A glutamine juts from a loop of the target, a transporter substrate-binding domain-containing protein from Pseudomonadaceae, just before the chain enters a strand. Around it lie exposed backbone groups, a small hydrophobic patch and several arginines. The starting design, a 67-residue minibinder, was modelled against this surface with two helices and the loop between them.

Target sequence: MTGLRRFLGLILLLASASLPAEVLRLAGNPWPPYTDRSLPGEGLSVELIRTALGRGGYQVEYIEVPWERALLGLRKGSYDMVNGWPTVKRVDYSLSSRPFLINRMRWVQRSGSGIRYDGLDSLIGYLLVLSRGYTYSDELDDDTRLQKGYAANFVQAATMVLAGRADLTLEDERTALFHFERELGHERDALAFVPGEFRRVELSLLVRRDHPRATDIIATFNREIAAMVADGSYAAIFVRHALPVPDALPQR

Starting binder sequence: MVEVDYDKLTDAQRRAAAFLIRMLRMYQAGDTSDAGLEGFSTSPEFMAEYLRRNGFTDEEIAAIFAQ

A model of the two together, with the target as the first chain:
Amino acid sequence: MTGLRRFLGLILLLASASLPAEVLRLAGNPWPPYTDRSLPGEGLSVELIRTALGRGGYQVEYIEVPWERALLGLRKGSYDMVNGWPTVKRVDYSLSSRPFLINRMRWVQRSGSGIRYDGLDSLIGYLLVLSRGYTYSDELDDDTRLQKGYAANFVQAATMVLAGRADLTLEDERTALFHFERELGHERDALAFVPGEFRRVELSLLVRRDHPRATDIIATFNREIAAMVADGSYAAIFVRHALPVPDALPQR
Amino acid sequence: MVEVDYDKLTDAQRRAAAFLIRMLRMYQAGDTSDAGLEGFSTSPEFMAEYLRRNGFTDEEIAAIFAQ
């Protein structure tokens, strides 16, 4: 009798530990290594977000759509979250976490082109091919002295640079390197970064403002990312994605 | 006709003029390799507007096209 009651008591404790978790819908575009449903954990950002929010009792469903649709869905309430760059316009319909990643944005040229970046003025006279629907910065997006064209994605833009049909494209360093090793693999040496960087941009979790738990989701994410940095699981996730561990977590 | 004094242009303006000449060559050759790019064209009208945005007068633009 004693052993059966202890066994039943253990089963009941395990059952009570299985409380229902709220499922949050995280939308994003294919943006490896950060968000990509074909990658382990659906990408670095998805795994970080899912792990952090999972510690707080939230489940995360990643939904892969074009970026413009992800933002529209966030604004209209079809999606609960995106990982993105906080902008003034997005404040109207979203709350931002503290940054949990930094994007190092770099210009990409054909090798041997000799292009130098010394501010946006130095890019006058080049054809820039950018990703349609992205917001890069007010300075770049609004500069009418620059000749900009828009492609569907980085691989198409980089292919135009390789073919000599454009001079420059712009992408996050990790994303560019990801594609250099894969879709652009045998042509990797034909592309190069322009020395230096365009900009470092802080990447945050954006939660739709009208979510009933928006403030708790943000607070949970901030707390659990900091805990993951402290306990080494943040770094372990980078290693799992074959990425160098950052020296420091971004601060606001 | 106004002559453009290239020695008085900024480096950015020289690059913008060189870019126009490169794009006009593609246009005259019927090159459509930039087909499907939103916000870009090799047409003379598009290139003239590009030069205006970079501080060239209509007289200077006409002089550059005449070369």
């Amino acid at each position: 009798m004693t052993g059966l009651r202890r066994f039943l008591g253990l089963i009941l404790l395990l059952a009570s530990a299985s409380l229902p978790a709220e499922v949050l819908r995280l939308a994003g575009n294919p943006w490896p290594p950060y968000t990509d449903r074909s990658l382990p954990g659906e990408g670095l950002s998805v795994e970080l977000i899912r792990t952090a929010l999972g510690r707080g009792g939230y489940q995360v469903e990643y939904i892969e759509v074009p970026w413009e649709r992800a933002l529209l869905g966030l604004r209209k309430g079809s999606y609960d979250m995106v990982n993105g760059w906080p902008t003034v316009k997005r404040v109207d319909y979203s709350l931002s976490s503290r940054p949990f990643l930094i994007n190092r944005m770099r210009w990409v040229q054909r090798s041997g082109s000799g292009i130098r970046y010394d501010g946006l003025d130095s890019l006058i006279g080049y054809l820039l091919v950018l990703s349609r629907g992205y917001t890069y910065s007010d300075e770049l997006d609004d500069d009418t002295r620059l000749q900009k064209g828009y492609a569907a994605n980085f691989v198409q833009a980089a292919t135009m640079v390789l073919a000599g049909r454009a001079d420059l494209t712009l992408e996050d360093e990790r994303t560019a390197l990801f594609h250099f090793e894969r879709e652009l693999g045998h042509e990797r040496d034909a592309l190069a970064f322009v020395p230096g960087e365009f900009r470092r941009v802080e990447l945050s979790l954006l939660v739709r403002r009208d979510h009933p738990r928006a403030t708790d989701i943000i607070a949970t994410f901030n707390r659990e990312i900091a805990a993951m940095v402290a306990d080494g699981s943040y770094a372990a996730i980078f290693v799992r994605h074959a990425l160098p561990v950052p020296d420091a977590l971004p601060q606001r | 006709m106004v002559e453009v004094d290239y020695d008085k242009l900024t480096d950015a303006q020289r690059r913008a003029a060189a870019f126009l000449i490169r794009m006009l060559r593609m246009y005259q050759a019927g090159d459509t390799s930039d087909a499907g790019l939103e916000g870009f064209s090799t047409s003379p009208e598009f290139m003239a507007e590009y030069l205006r945005r970079n501080g060239f007068t209509d007289e200077e633009i006409a002089a550059i096209f005449a070369q």

All structures here were computed, and every verdict comes from a prediction about the interface, with no affinity ever measured. The glutamine is target Q147, and at the start it was surrounded by binder F19, F40, F46 and Y50. Each variant was built on the running best and compared with it.

The first swap was Y50H, in the binder's second helix, where the tyrosine lay against target Q147 and hydrogen-bonded to the backbone of target G125. The calculation strongly disfavored it. No reliable binding pose emerged, so there were no new contacts to read. The shorter histidine may have been unable to reach a backbone group that the starting design relied on.

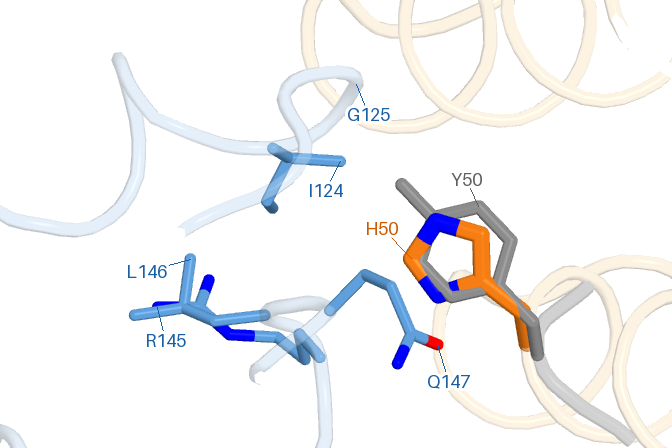
Y50H is laid onto the earlier pose near target G125, L146 and Q147, with the old side chain in gray, the new one in orange and target residues in blue. Only one of the repeated predictions is pictured each time, with dashes for its possible hydrogen bonds; the discussion ignores those that don't recur across predictions.

In the first helix, R15Y replaced an arginine that hydrogen-bonded to the backbone of target D121 and I124 and rested against S122 and Y126. This variant was heavily disfavored, and the binder could not be placed with confidence. A rigid aromatic ring probably fitted poorly where a flexible side chain had followed the target's backbone.

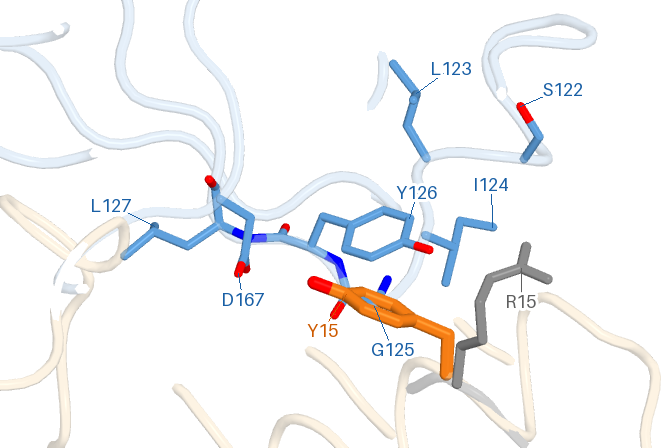
R15Y is overlaid on the earlier pose beside target S122, I124 and Y126.

Y50K put a lysine in place of the tyrosine that spanned target G125 and Q147. The calculation disfavored it by a wide margin and gave no dependable pose. In the setting of the starting design, at least, a flexible amine apparently could not stand in for the ring and its hydroxyl.

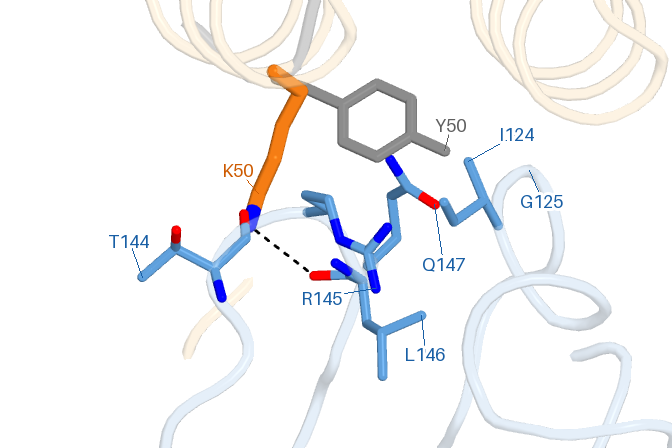
Y50K is shown with target G125, T144, L146 and Q147.

M47Q changed a second-helix methionine that only grazed target Q147. The swap was favored by the calculation, and this variant became the running best. The new glutamine hydrogen-bonded to Q147, a plausible source of the gain, since amides can both donate and accept hydrogen bonds and so pair well with each other. Nearby, binder Y50 gained contact with target L146, while binder G39 lost its backbone hydrogen bond to Q147 and binder F46 drew back from that residue.

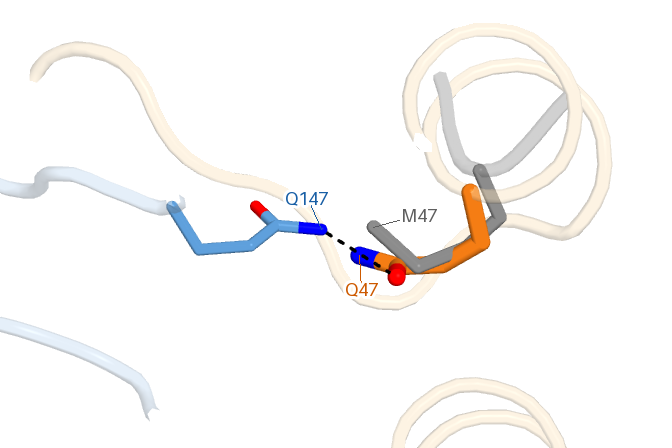
M47Q is shown opposite target Q147.

R22Y/F46N altered both helices. Binder R22 had formed a salt bridge with target D167, and F46 by now just brushed target Q147. Together the swaps were strongly disfavored, leaving no trustworthy model of the complex. The pair removed a positive charge from one helix and a hydrophobic ring from the other, and either loss could have been responsible.

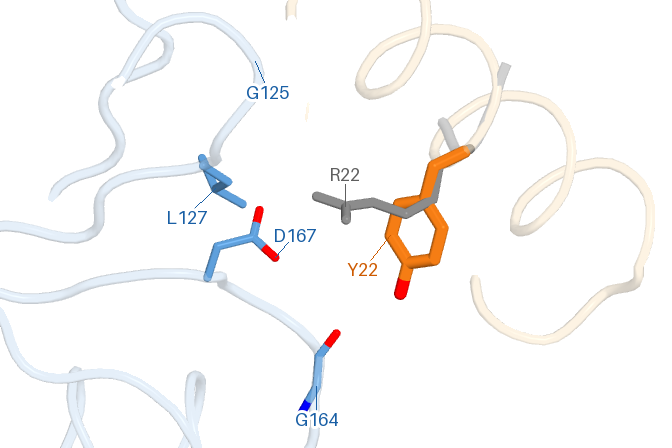
R22Y is laid onto the earlier pose near target G125, L127 and D167.

F46W enlarged that same phenylalanine at the fringe of target Q147. The calculation sharply disfavored the variant and settled on no clear pose. So faint an original contact does not explain the size of the drop, though the bulkier indole may have disturbed the binder's own packing.

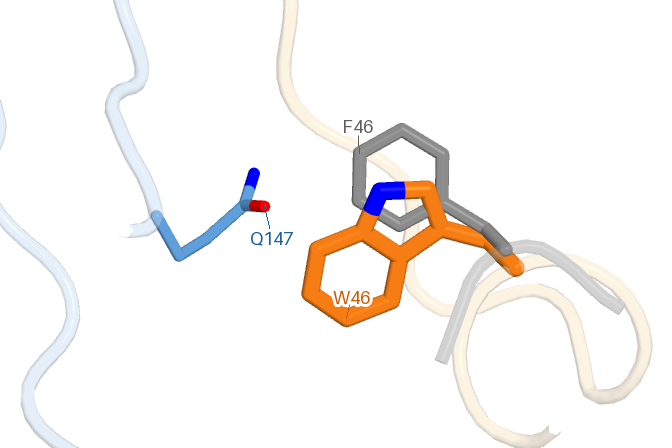
F46W is shown next to target Q147.

R22A trimmed the first-helix arginine that paired with target D167 down to a methyl group. It was heavily disfavored, with no convincing placement of the binder. The design at this stage seems to have needed the arginine, but whether for its salt bridge, its overall charge or its role within the binder could not be told.

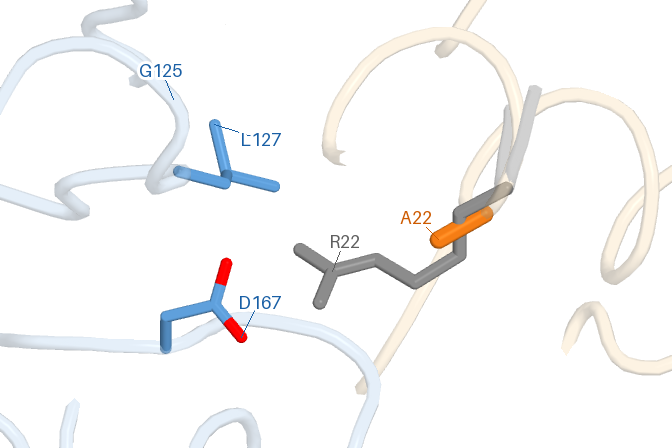
R22A is overlaid on the earlier pose with target G125, L127 and D167.

In the binder's loop, D34L replaced an aspartate that made only glancing contact with target R165. The calculation favored it, and it joined M47Q in the running best. The leucine settled against target L127 and R165, and binder E38 picked up packing against target Y150. An aspartate might look like the natural partner for an arginine, but this one had formed no salt bridge. Arginine also has a nonpolar stem, which together with L127 probably offered a good surface for leucine to cover.

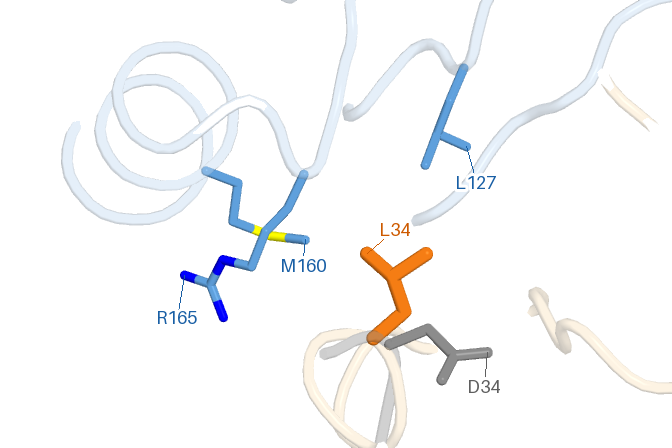
D34L is shown among target L127, M160 and R165.

M26K/R53D combined a swap at a first-helix methionine that had no lasting target contact with one at a second-helix arginine that leaned on target T144 and hydrogen-bonded to its backbone. The pair was neither favored nor disfavored, and it was not kept. K26 stayed off the target, while D53 still touched T144 and hydrogen-bonded to it, perhaps an even trade. Binder R22 lost its salt bridge to target D167 and binder S33 left target R165, with no evident net cost.

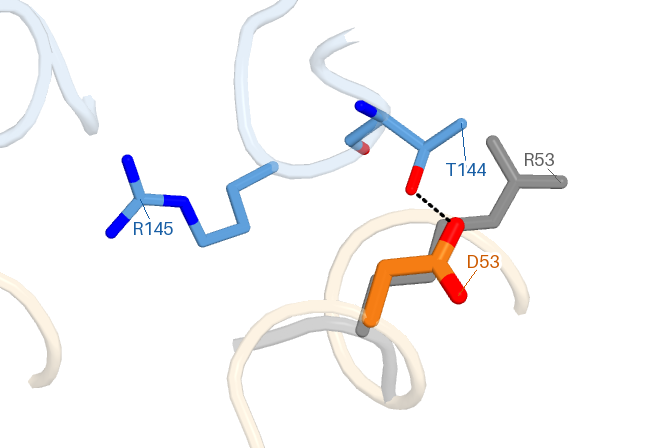
R53D is shown beside target T144 and R145.

L20G/Y50K changed a first-helix leucine with no consistent target contact, along with the tyrosine that now lay against target R145, L146 and Q147. This combination was favored by the calculation, and both swaps were carried forward. K50 hydrogen-bonded to the backbone of target T144 and L146 while lying along L146 and Q147, which suits a side chain with a nonpolar stem and an amine tip that can donate to carbonyls. G20 made no steady target contact. Binder R53 gained contact with target R145, and the R22 salt bridge and S33 contact dropped away.

Y50K alone had fared very badly in the starting design. The difference could have come from L20G, from the earlier M47Q and D34L, or from their combination, so neither new swap can take the credit alone.

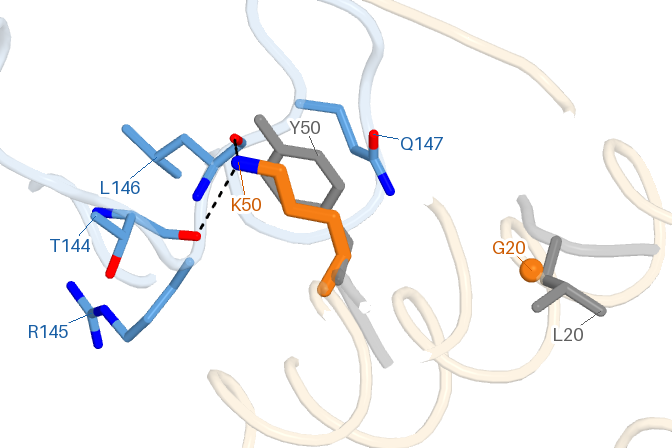
Y50K and L20G are shown with target T144, R145, L146 and Q147.

K50I then exchanged that lysine, with its hydrogen bonds to the backbone of target T144 and L146, for a branched hydrocarbon. The calculation had no real preference, so lysine stayed. Isoleucine retained only the contact with target Q147, which suggests that the lysine's hydrogen bonds were dispensable in this design.

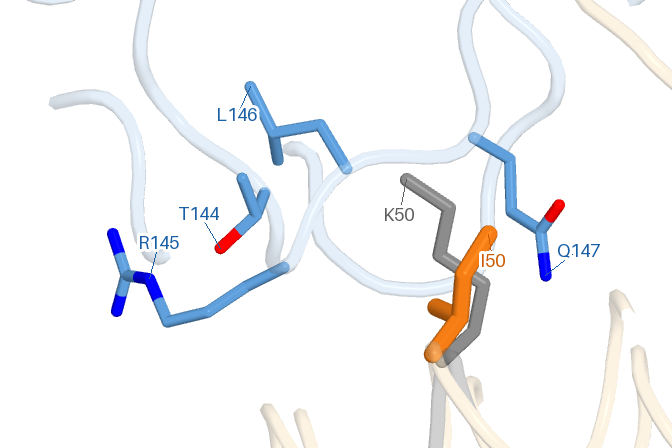
K50I is shown along the target loop from T144 to Q147.

A16M/L37Y enlarged two side chains. A16, in the first helix, had skimmed target I124 and G125, while L37, in the loop, nestled among target L127, V129, G149, Y150 and M160. The variant was strongly disfavored. Y37 lost V129 and Y150 and reached to target R165, hydrogen-bonding to its backbone, and M16 met target R145. Along the first helix, A12 lost target I124, and R15 gave up target S122 and Y126 while gaining a salt bridge with D121. The tyrosine may have been too large and polar for its hydrophobic patch, or the methionine may have shifted the helix. The new polar bonds evidently did not compensate.

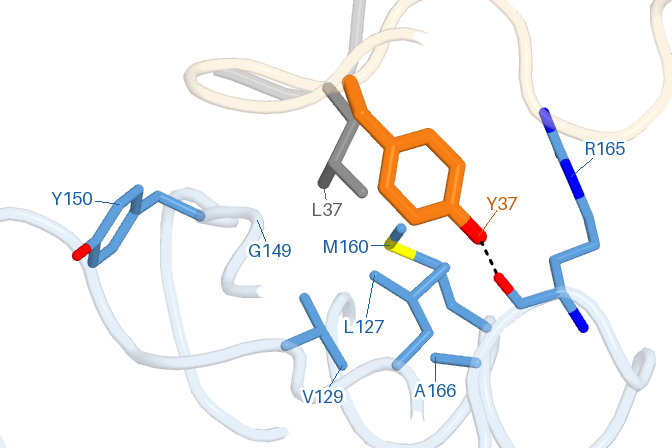
L37Y is shown amid target L127, V129, Y150, M160 and R165.

Q47Y put an aromatic ring where the binder's glutamine hydrogen-bonded to target Q147. By a large margin, the calculation disfavored it. The tyrosine hardly met Q147, and binder K50 lost its packing against target L146. Since neither methionine nor tyrosine engaged Q147 well from here, the position appears to reward an amide of suitable reach more than bulk.

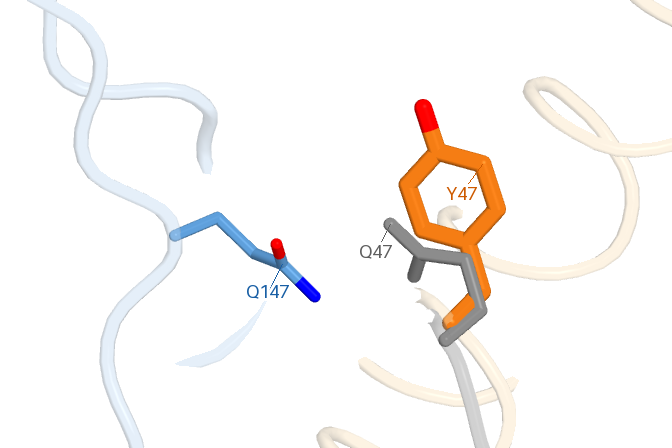
Q47Y is shown facing target Q147.

R15E reversed the charge of the arginine that now hydrogen-bonded to the backbone of target D121, S122 and I124 and touched Y126. The calculation was about indifferent, and the running best kept its arginine. Glutamate lost those bonds and simply rested on I124, while binder R22 found the backbone of target G125, possibly making up for them. Position 15 therefore did not need a positive charge here. The earlier result with tyrosine may reflect its shape, or a starting design with less tolerance for change.

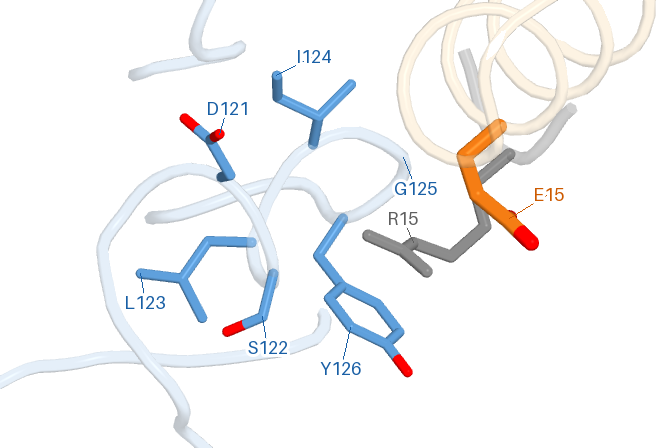
R15E is shown beside target D121, S122, I124 and Y126.

L37I/E38T changed neighbors in the binder's loop. L37 occupied the patch around target V129 and M160, and E38 formed a salt bridge with target R132 while touching Y150 and pairing with it backbone to backbone. The variant came out level in the calculation and was set aside. Isoleucine held the leucine's contacts except for target L127. Threonine hydrogen-bonded to R132 and preserved the backbone pairing, so each replacement seems to have done enough of the old job.

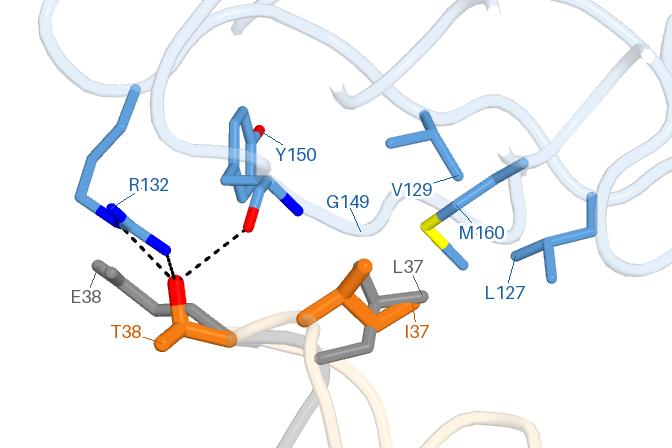
L37I/E38T is shown with target V129, R132, Y150 and M160.

R53D, this time alone, replaced an arginine that lay against target T144 and R145. It was neither favored nor disfavored, leaving the running best unchanged. The aspartate kept both contacts and added a hydrogen bond to T144, but formed no salt bridge with R145. That opposite charges served equally well suggests that charge mattered little here.

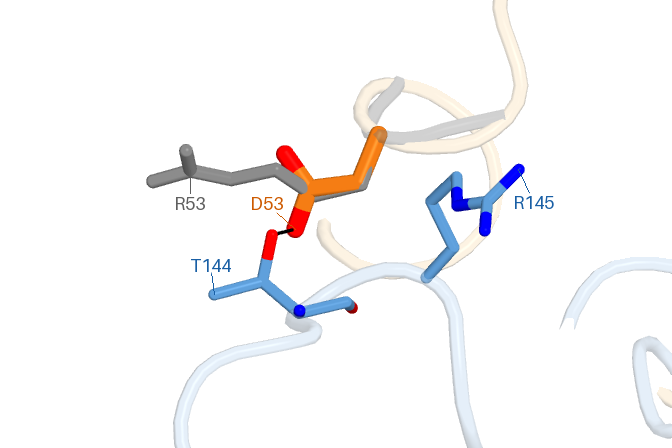
R53D is shown against target T144 and R145.

L34H placed a polar ring where the loop leucine covered target L127 and R165. The calculation rated the two about equally, and leucine was retained. Histidine hydrogen-bonded to the backbone of R165 and binder S33 regained contact with that residue, while binder L37 slipped off L127. Polar contact seems to have offset the lost hydrophobic packing, giving another way to engage a spot that aspartate had scarcely used.

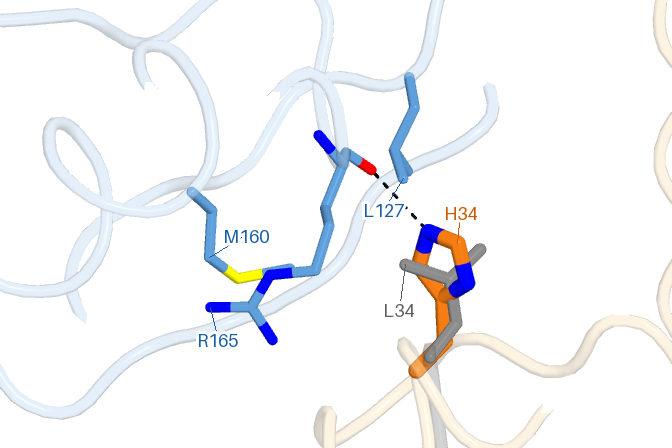
L34H is shown near target L127, M160 and R165.

F19L shrank the first-helix phenylalanine that sat against target G125, Y126, L127 and Q147. The calculation leaned neither way, and the swap was not adopted. Leucine reached all the same residues, implying that hydrophobic bulk counted for more than aromaticity. Among the shifts elsewhere, binder R22 recovered its salt bridge with target D167 and binder L37 lost target L127.

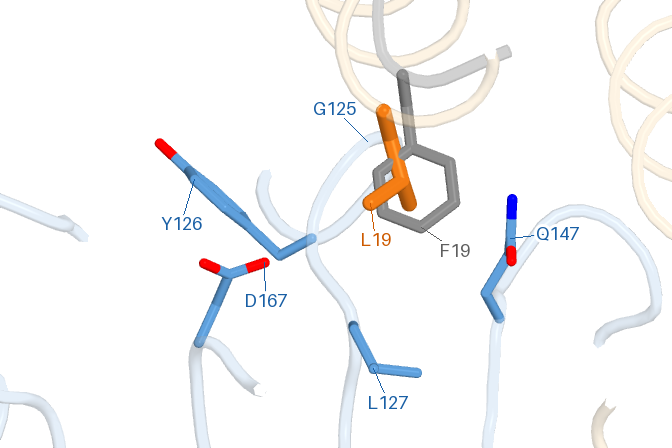
F19L is shown with target G125, Y126, L127 and Q147.

The best design overall carried L20G/D34L/M47Q/Y50K. The calculation favored it strongly over the start, and its interface was predicted with confidence.

Final binder sequence: MVEVDYDKLTDAQRRAAAFGIRMLRMYQAGDTSLAGLEGFSTSPEFQAEKLRRNGFTDEEIAAIFAQ

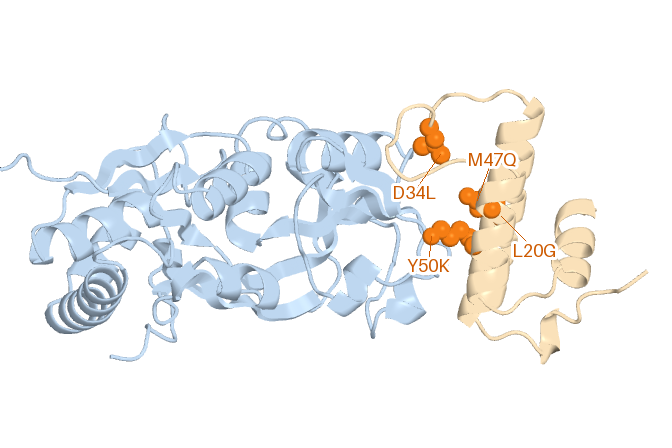
The whole final complex is shown with the target in pale blue, the binder in pale orange and the side chains that differ from the start as orange spheres.

For this target, the predictions favor a hydrophobic center with well-placed polar groups around it. Binder F19 and F40 covered target L127 and Q147, and binder L37 filled the patch by target V129 and M160. Leucine also served at position 19, as did isoleucine at 37 alongside E38T. Position 34 did best with a residue that engaged target R165, either leucine or histidine. The clearest polar preference was glutamine at 47, hydrogen-bonded to target Q147, while glutamate or threonine at 38 could reach target R132 and keep the backbone paired with target Y150.

Binder positions 15, 50 and 53 lay along the target's backbone and accepted quite different side chains in the best design, although swaps at 15 and 50 were costly in the starting one. The predictions argue against tyrosine at 15 or 47, tryptophan at 46, and enlarging 16 and 37 together. They also favor keeping the arginine at 22, even though its salt bridge came and went.